# Reading side-chain substitutions in a minibinder against LSm3

The target is U6 snRNA-associated Sm-like protein LSm3, from Saccharomycetales: MSTIQAEQQQDQQPLDLIRFQLDEYVLVKLRGARELKGKLQGYDSHCNMVLSDAEETIYTSNEDDDSENTSEEPIVKKTAMVFVRGDSVILISPIQ

The starting design is a 93-residue minibinder: DIDKIKTKKDLYDYLDDLIVDKLPNPKELKEYRKRNKKLPPKYDPLILVQFQDRDIDYDKVVKELSKKHPGKVKAVPQKSPFGVLVALLIKAN

Backbone model:
């Protein structure tokens, strides 16, 4: 194992730890009942993120002006690349 | 819900619920790692949560959580431009 000792890891700031998720698929929970699954391509100190191969799930309620259907199916959208505003981020976790 | 977190009790309950009920178990972690070889070996997975209220004493709450889950979870808060980030680091073994 080439990793003999971790450098500069006394406090492990949360943003520094996101680097382990680069090029990995993550689940991002967003404000407004939205979730994204995608590959983390980049992030910054404001939690702005770029995800590729992304799948967005939007959980909606069906009471406004649609048919009064009782089913509550989320909207799923696929996007090759999506920018995520850091102020919208609630939770970031690995998938599964 | 996360928007309703205003007290230390609210914060503790939210994070404790994530640790106990919503975080992957060891078997799920092993399957995840087979697909994602870049994860660090010591604390894996990482769950990051961003809270908007800055007046809560996050340091006290994360210390209490670490005492409840010794050797299983490390919780680390960090101030951010939009509030406070808390990292939950799960032991992968």
């Amino acid at each position: 194992m080439s990793t003999i000792q971790a450098e500069q890891q006394q406090d492990q700031q949360p943003l520094d730890l996101i680097r382990f998720q680069l090029d990995e698929y993550v689940l991002v929970k967003l404000r407004g009942a939205r979730e994204l699954k995608g590959k983390l391509q980049g992030y910054d100190s404001h939690c702005n993120m770029v995800l590729s191969d992304a799948e967005e799930t939007i959980y909606t309620s069906n009471e406004d002006d649609d048919s009064e259907n009782t089913s509550e199916e989320p909207i799923v959208k696929k996007t090759a690349m999506v920018f995520v505003r850091g102020d919208s981020v609630i939770l970031i976790s690995p998938i599964q | 819900d996360i928007d309703k977190i205003k007290t230390k009790k609210d914060l503790y309950d939210y994070l404790d619920d994530l640790i106990v009920d919503k975080l992957p178990n060891p078997k799920e972690l092993k399957e995840y790692r087979k697909r994602n070889k870049k994860l660090p070996p010591k604390y894996d997975p990482l769950i990051l949560v961003q809270f908007q209220d800055r007046d809560i004493d996050y340091d006290k709450v994360v210390k209490e959580l670490s005492k409840k889950h010794p050797g299983k979870v490390k919780a680390v808060p960090q101030k951010s431009p939009f509030g406070v980030l808390v990292a939950l680091l799960i032991k992968a073994n």

At the site, the binder's first strand pairs with a target strand, forming backbone hydrogen bonds from binder L48 to target I92 and from binder Q50 to target I90. Binder side chains also meet a helical, largely nonpolar patch of the target (P14, L15, L17, I18 and F20), its H46, G86 and D87, and P94 near its C-terminus.

All structures and outcomes here come from computation, and none is measured. Each round makes one substitution in the incumbent, the highest-ranking design up to that point.

## Round 1: P77K

What happens when a proline in the binder's second strand becomes lysine?

Result: P77K ranks worse, and the starting design remains the incumbent. P77 only grazes target P14, and the variant cannot be placed reliably on the target, so there are no new contacts to compare. Proline restricts the backbone and may help shape this strand, but so faint a contact does not explain the loss.

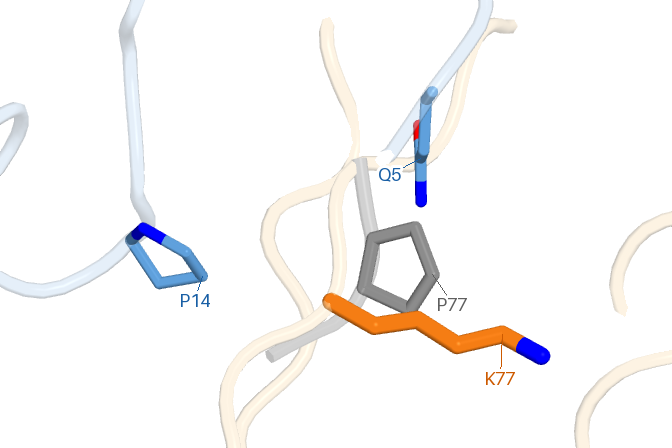
P77K near target Q5 and P14, with the old side chain in gray, the new one in orange and target residues in blue. Only one of the repeated predictions is pictured each time, with dashes for its possible hydrogen bonds; the text goes by what most predictions agree on, which may be fewer bonds.

## Round 2: Y32F

How does the design fare without the hydroxyl of Y32, in its second helix?

Result: Y32F brings a large predicted loss and is dropped. Y32 rests against target P94, whereas the variant's position on the target is too uncertain to interpret. Phenylalanine retains the ring that could cover a proline, so the known contact does not account for the loss.

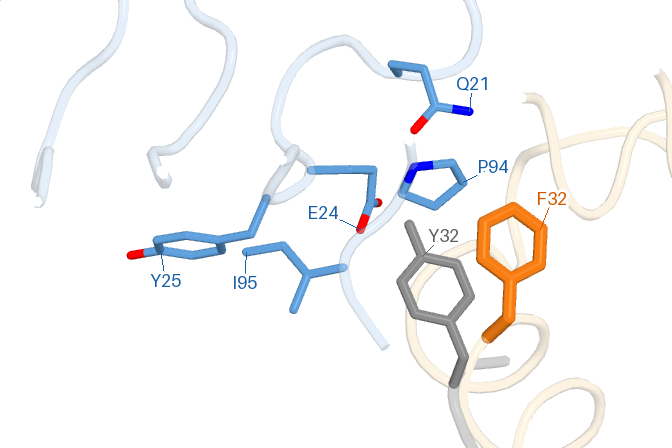
Y32F with target Q21, E24, Y25, P94 and I95.

## Round 3: P45Y

What does tyrosine do in place of proline in the binder's first strand?

Result: P45Y is predicted to be helpful, and the variant becomes the incumbent. P45 sits against target P94, while Y45 only brushes P94 and Q96, and binder L85 loses touch with target C47. These contacts offer no clear reason for the gain. One possibility is that removing proline's backbone constraint lets the pairing strand settle more comfortably.

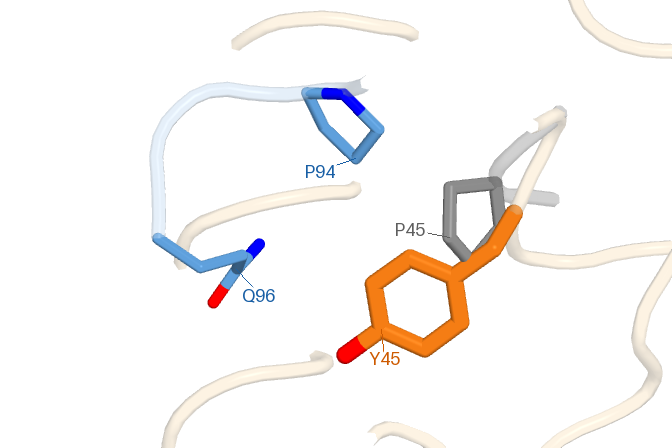
P45Y beside target P94 and Q96.

## Round 4: N36F

How does an aromatic ring compare with the small amide at binder loop position 36?

Result: N36F is predicted to weaken binding, so the P45Y design stays. Both side chains lie against target E24, and the variant loses the packing between binder Q78 and target L15. A charged glutamate is plausibly a poor neighbour for a nonpolar ring, which adds bulk here without finding a new partner.

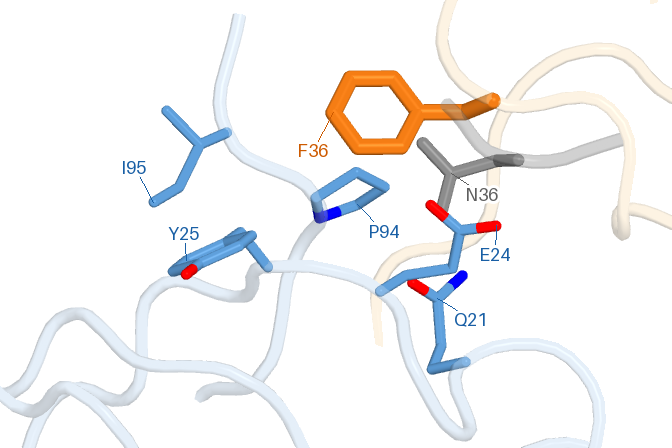
N36F with target Q21, E24, Y25, P94 and I95.

## Round 5: L39I

Does it matter where the side chain branches at binder loop position 39?

Result: L39I ranks about level with the incumbent and is not kept. L39 grazes target F20 and Q21, and I39 grazes only Q21, while binder R35 comes to rest against target Q96. A residue so loosely engaged probably contributes little in either form.

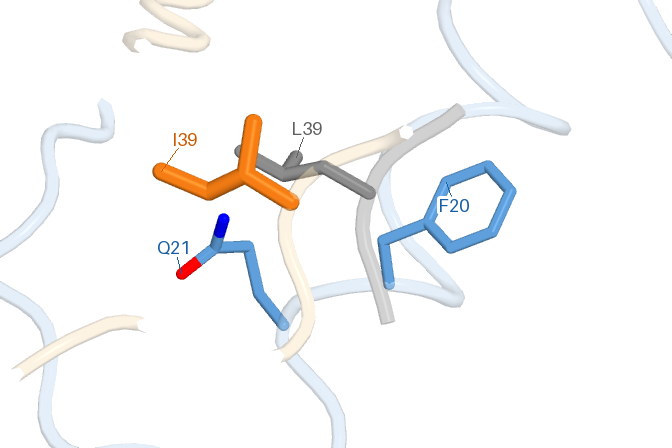
L39I near target F20 and Q21.

## Round 6: L46F

What follows when leucine becomes phenylalanine next to Y45 in the binder's first strand?

Result: a large predicted gain makes P45Y+L46F the incumbent. L46 contacts target L17, whereas F46 reaches L17, Q21 and P94. The broad ring appears to fill the space between the target's helix and the end of its strand, burying nonpolar surface on both.

The surroundings also change: binder P40 meets target L17, binder P41 meets target F20, and Y45 forms a hydrogen bond with target S93. Binder Q78 no longer packs against target L15, as in round 4, so losing that contact is compatible with either outcome.

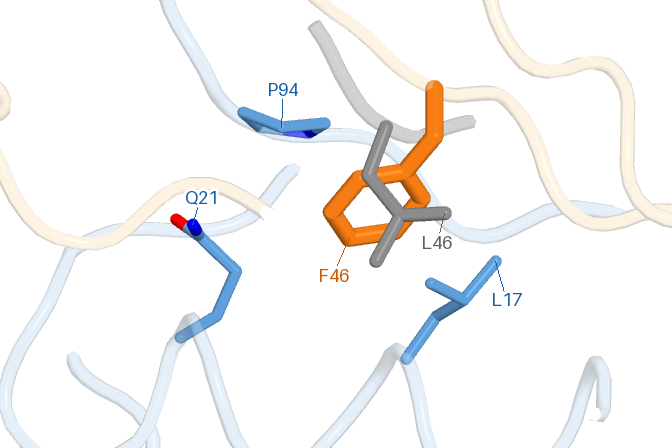
L46F among target L17, Q21 and P94.

## Round 7: Y32F

What does removing the Y32 hydroxyl do in the P45Y+L46F background?

Result: this time Y32F is predicted to be harmless, though with no gain it is not adopted. Y32 now forms a hydrogen bond with target Q21 and lies against P94, I95 and Q96. F32 keeps the packing and loses the bond. Binder P41 also leaves target F20, and the bond from Y45 to target S93 disappears.

The contrast with round 2 shows that a substitution's effect can depend on its background. Perhaps the improved interface can absorb a change that the starting one cannot.

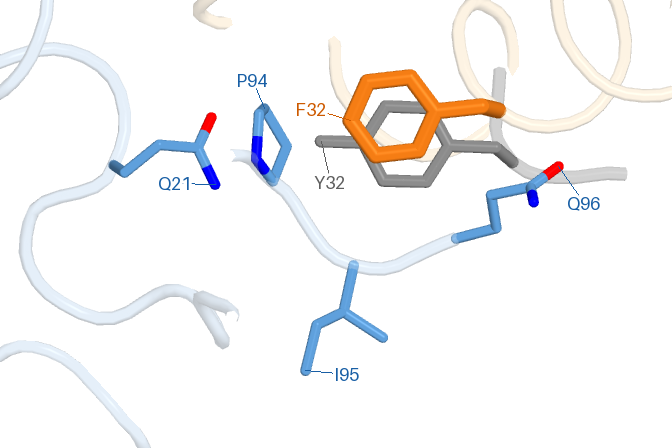
Y32F with target Q21, P94, I95 and Q96.

## Round 8: A87V

How does valine compare with alanine in the binder's third strand?

Result: A87V ranks worse and is discarded. A87 sits against target P14, and V87 extends to L17 as well. Binder L48 gains target L15 and binder L85 gains C47, but F46 loses L17, and the P41 contact and Y45 bond go as in round 7. The branched side chain may crowd the target helix and disturb the fit of F46.

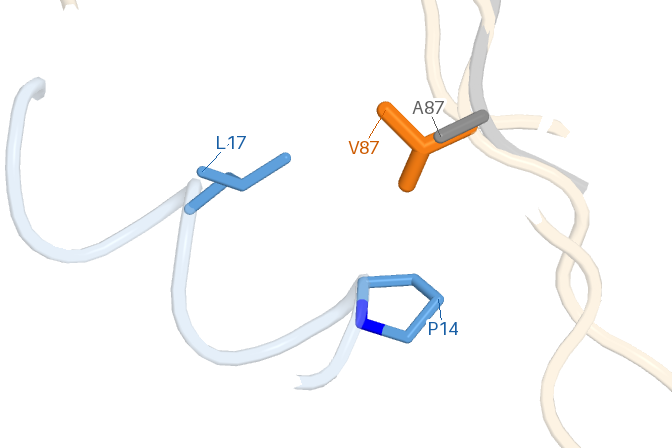
A87V beside target P14 and L17.

## Round 9: V76L

What is the effect of a slightly longer nonpolar side chain in the binder's second strand?

Result: V76L makes no appreciable predicted difference, and the incumbent stands. Valine and leucine both rest against target P14, and either suits its hydrocarbon ring. Binder L18 loses contact with target L91 at no evident cost.

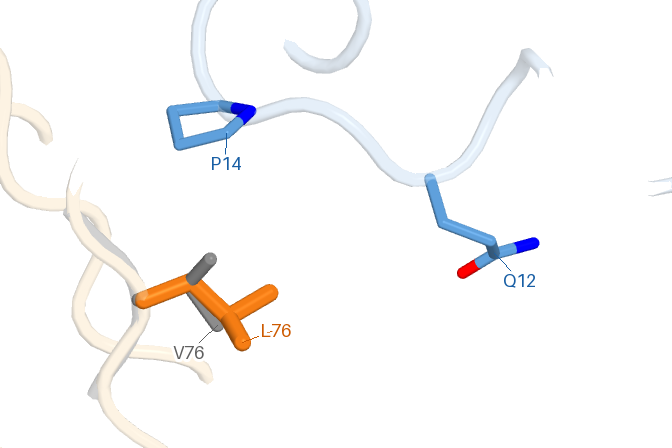
V76L near target Q12 and P14.

## Round 10: R35K

Are arginine and lysine interchangeable in the binder's second helix?

Result: R35K yields neither a predicted gain nor a loss and is set aside. R35 skims target I95 and Q96, and K35 skims only Q96, so the positive charge is preserved at a peripheral position. Binder P41 parts from target F20, and Y45 loses both its bond and its packing with target S93, suggesting that these contacts are dispensable.

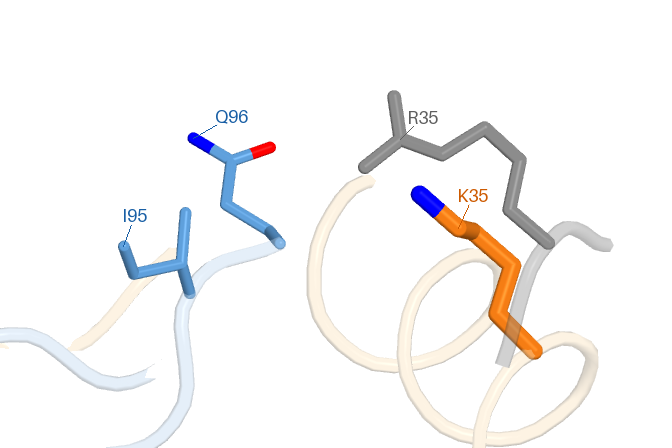
R35K near target I95 and Q96.

## Round 11: D10E

What comes of lengthening an acidic side chain in the binder's first helix?

Result: D10E is predicted to be neutral and is not carried forward. Neither residue makes a lasting contact with the target, and the charge is unchanged. The contact between binder P41 and target F20 lapses even with this remote substitution, a reason to read little into its loss elsewhere.

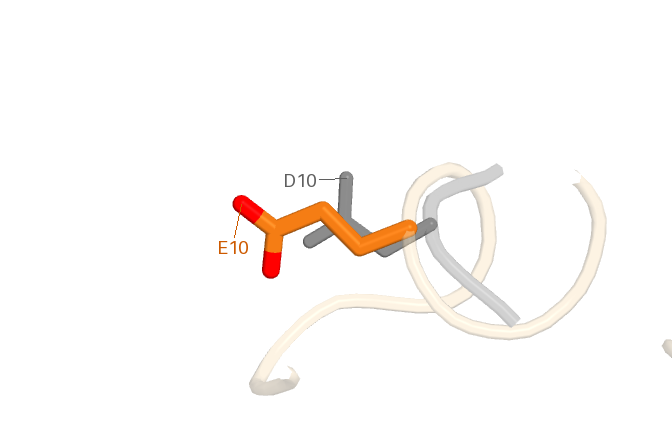
D10E, with no target residue close enough to be drawn.

## Round 12: K38Q

How does the design respond when a binder loop lysine becomes uncharged glutamine?

Result: the ranking hardly moves with K38Q, and the incumbent stays. K38 forms hydrogen bonds with target Q21, through its own backbone, and with the backbone of L22, and it lies against E24. Q38 merely brushes target R19 and F20. The contacts alone do not explain such tolerance, though polar interactions in a loop may offer little over contact with water.

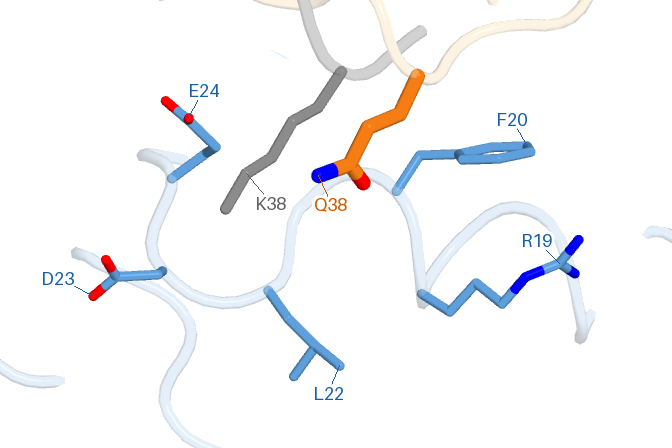
K38Q with target R19, F20, L22, D23 and E24.

## Round 13: A87Y

What does a large aromatic residue do at position 87 of the binder's third strand?

Result: A87Y is predicted to be harmful and is rejected. Like valine, tyrosine adds target L17 to alanine's contact with P14. Binder F46 gains target I92 and S93, while P40 loses L17, P41 loses F20 and Y45 loses its bond to S93. Two differently shaped larger residues both rank worse despite reaching further, which suggests that the target helix fits best over a small side chain.

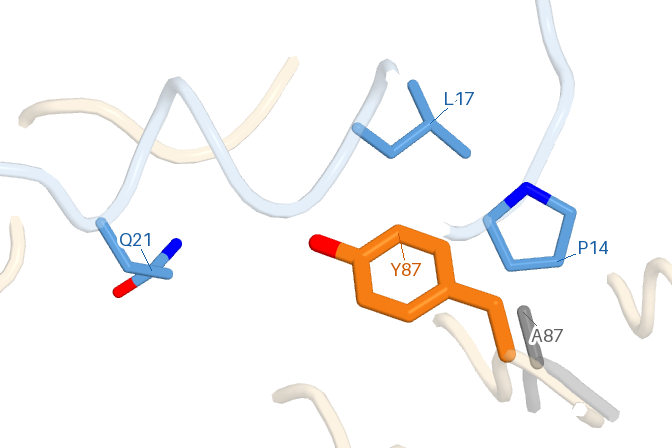
A87Y with target P14, L17 and Q21.

## Round 14: F82Y

Does adding a hydroxyl to F82, in a binder loop, change anything?

Result: F82Y ranks much the same and is not retained. Both rings lie against target H46, G86 and D87, and the hydroxyl finds no hydrogen-bond partner on the target. Binder P41 and Y45 again let go of target F20 and S93. The shared ring seems to provide what this position needs.

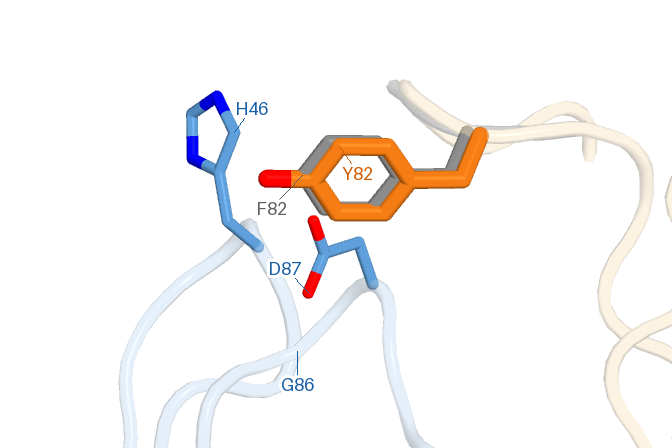
F82Y against target H46, G86 and D87.

## Round 15: L85N

What happens when leucine in the binder's third strand becomes polar asparagine?

Result: L85N gives a predicted loss, leaving the incumbent in place. L85 covers target P14 and L15, whereas N85 only grazes P14. Binder P40 and P41 also lose target L17 and F20, respectively. A short amide is probably a poor cover for this nonpolar surface and costly to remove from water.

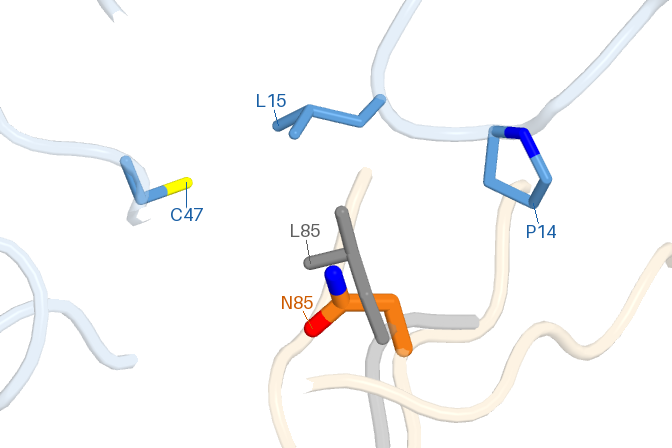
L85N near target P14, L15 and C47.

## Round 16: V76M

How does flexible methionine fare at position 76 of the binder's second strand?

Result: V76M is predicted to be harmless but no better, so valine stays. The contact shifts from target P14 to Q12, and binder P40 and P41 lose the same partners as in round 15. Together with V76L, this suggests that position 76 accepts varied nonpolar side chains and need not touch P14.

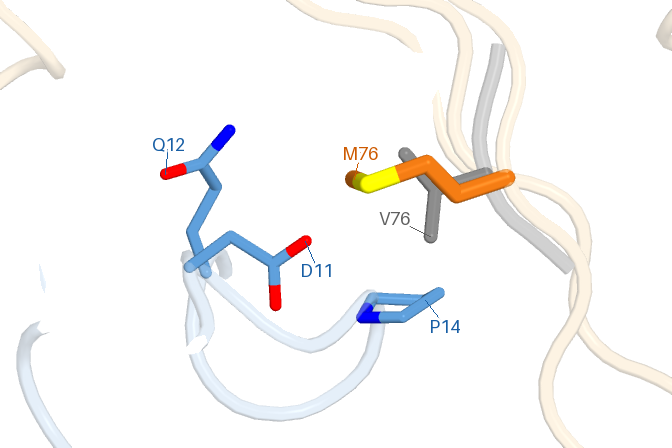
V76M with target D11, Q12 and P14.

## Round 17: F82L

How does an aliphatic side chain compare with the ring at binder loop position 82?

Result: F82L leaves predicted binding essentially unchanged and is not adopted. Leucine reaches the same target residues, H46, G86 and D87, while binder L85 trades target P14 for C47. With phenylalanine, tyrosine and leucine ranking alike, a sizeable hydrophobic group appears sufficient, aromatic or not.

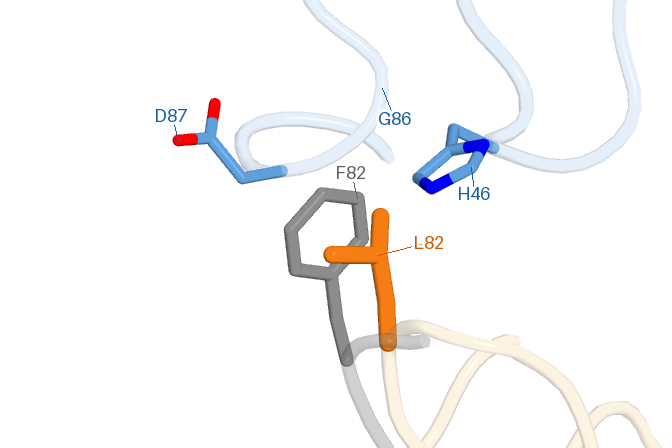
F82L against target H46, G86 and D87.

## Round 18: L85I

What does leucine's isomer do at position 85 of the binder's third strand?

Result: L85I ranks on a par with the incumbent, which is retained. I85 gives up target P14 but stays against L15. Since asparagine loses L15 and ranks worse, nonpolar cover of that residue seems to matter more than the exact shape providing it.

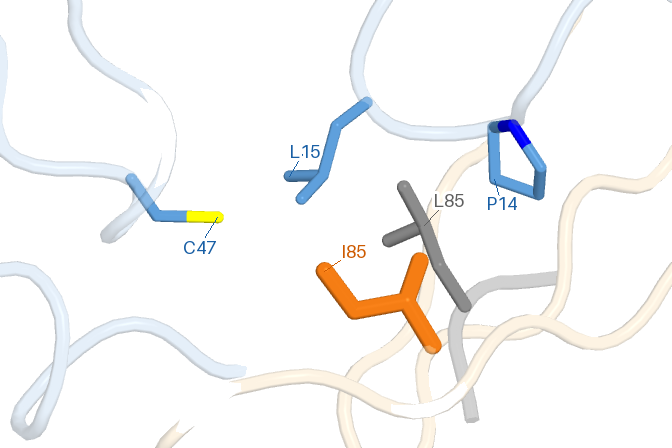
L85I near target P14, L15 and C47.

## The final design

The best design overall is P45Y+L46F: DIDKIKTKKDLYDYLDDLIVDKLPNPKELKEYRKRNKKLPPKYDYFILVQFQDRDIDYDKVVKELSKKHPGKVKAVPQKSPFGVLVALLIKAN

It ranks far better than the starting design, and its interface is predicted with confidence.

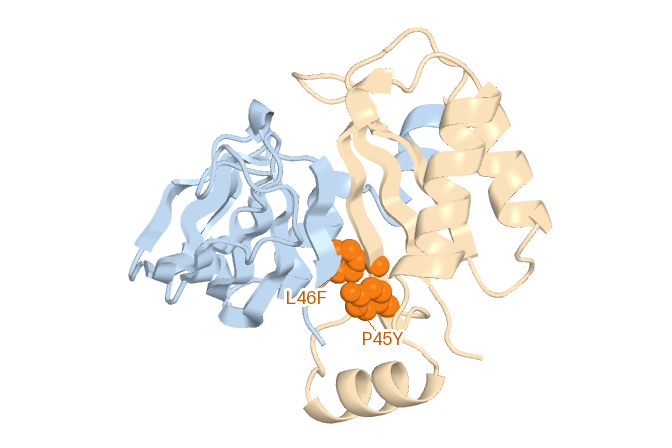
The final complex, with the target in pale blue, the binder in pale orange and the side chains that differ from the start as orange spheres.

## What this target wants from a binder

The predictions favor a binder strand paired with target I90 and I92, flanked by nonpolar side chains. Binder I47 and V49 cover target L91, L48 meets P14, L17, I18 and I92, and Q50 forms hydrogen bonds with the backbone of G86 and V89. These binder positions are never varied, so their importance is inferred from the structure alone.

The clearest predicted preference is for phenylalanine over leucine at binder position 46, spanning target L17, Q21 and P94. Tyrosine is favored over proline at 45, although its bond to target S93 appears optional. Facing the target's P14 helix, position 87 does best with small alanine, and 85 with leucine or isoleucine against L15. Position 82 accepts a ring or leucine against target H46, G86 and D87. Position 76 and the peripheral 10, 35, 38 and 39 tolerate the substitutions tried.

The predictions argue against added bulk at binder position 87, asparagine at 85 and phenylalanine at 36 beside target E24. They also favor keeping P77 and Y32, with the cautions that P77K is tested only in the starting design and that Y32F is predicted to be harmful there but harmless in P45Y+L46F.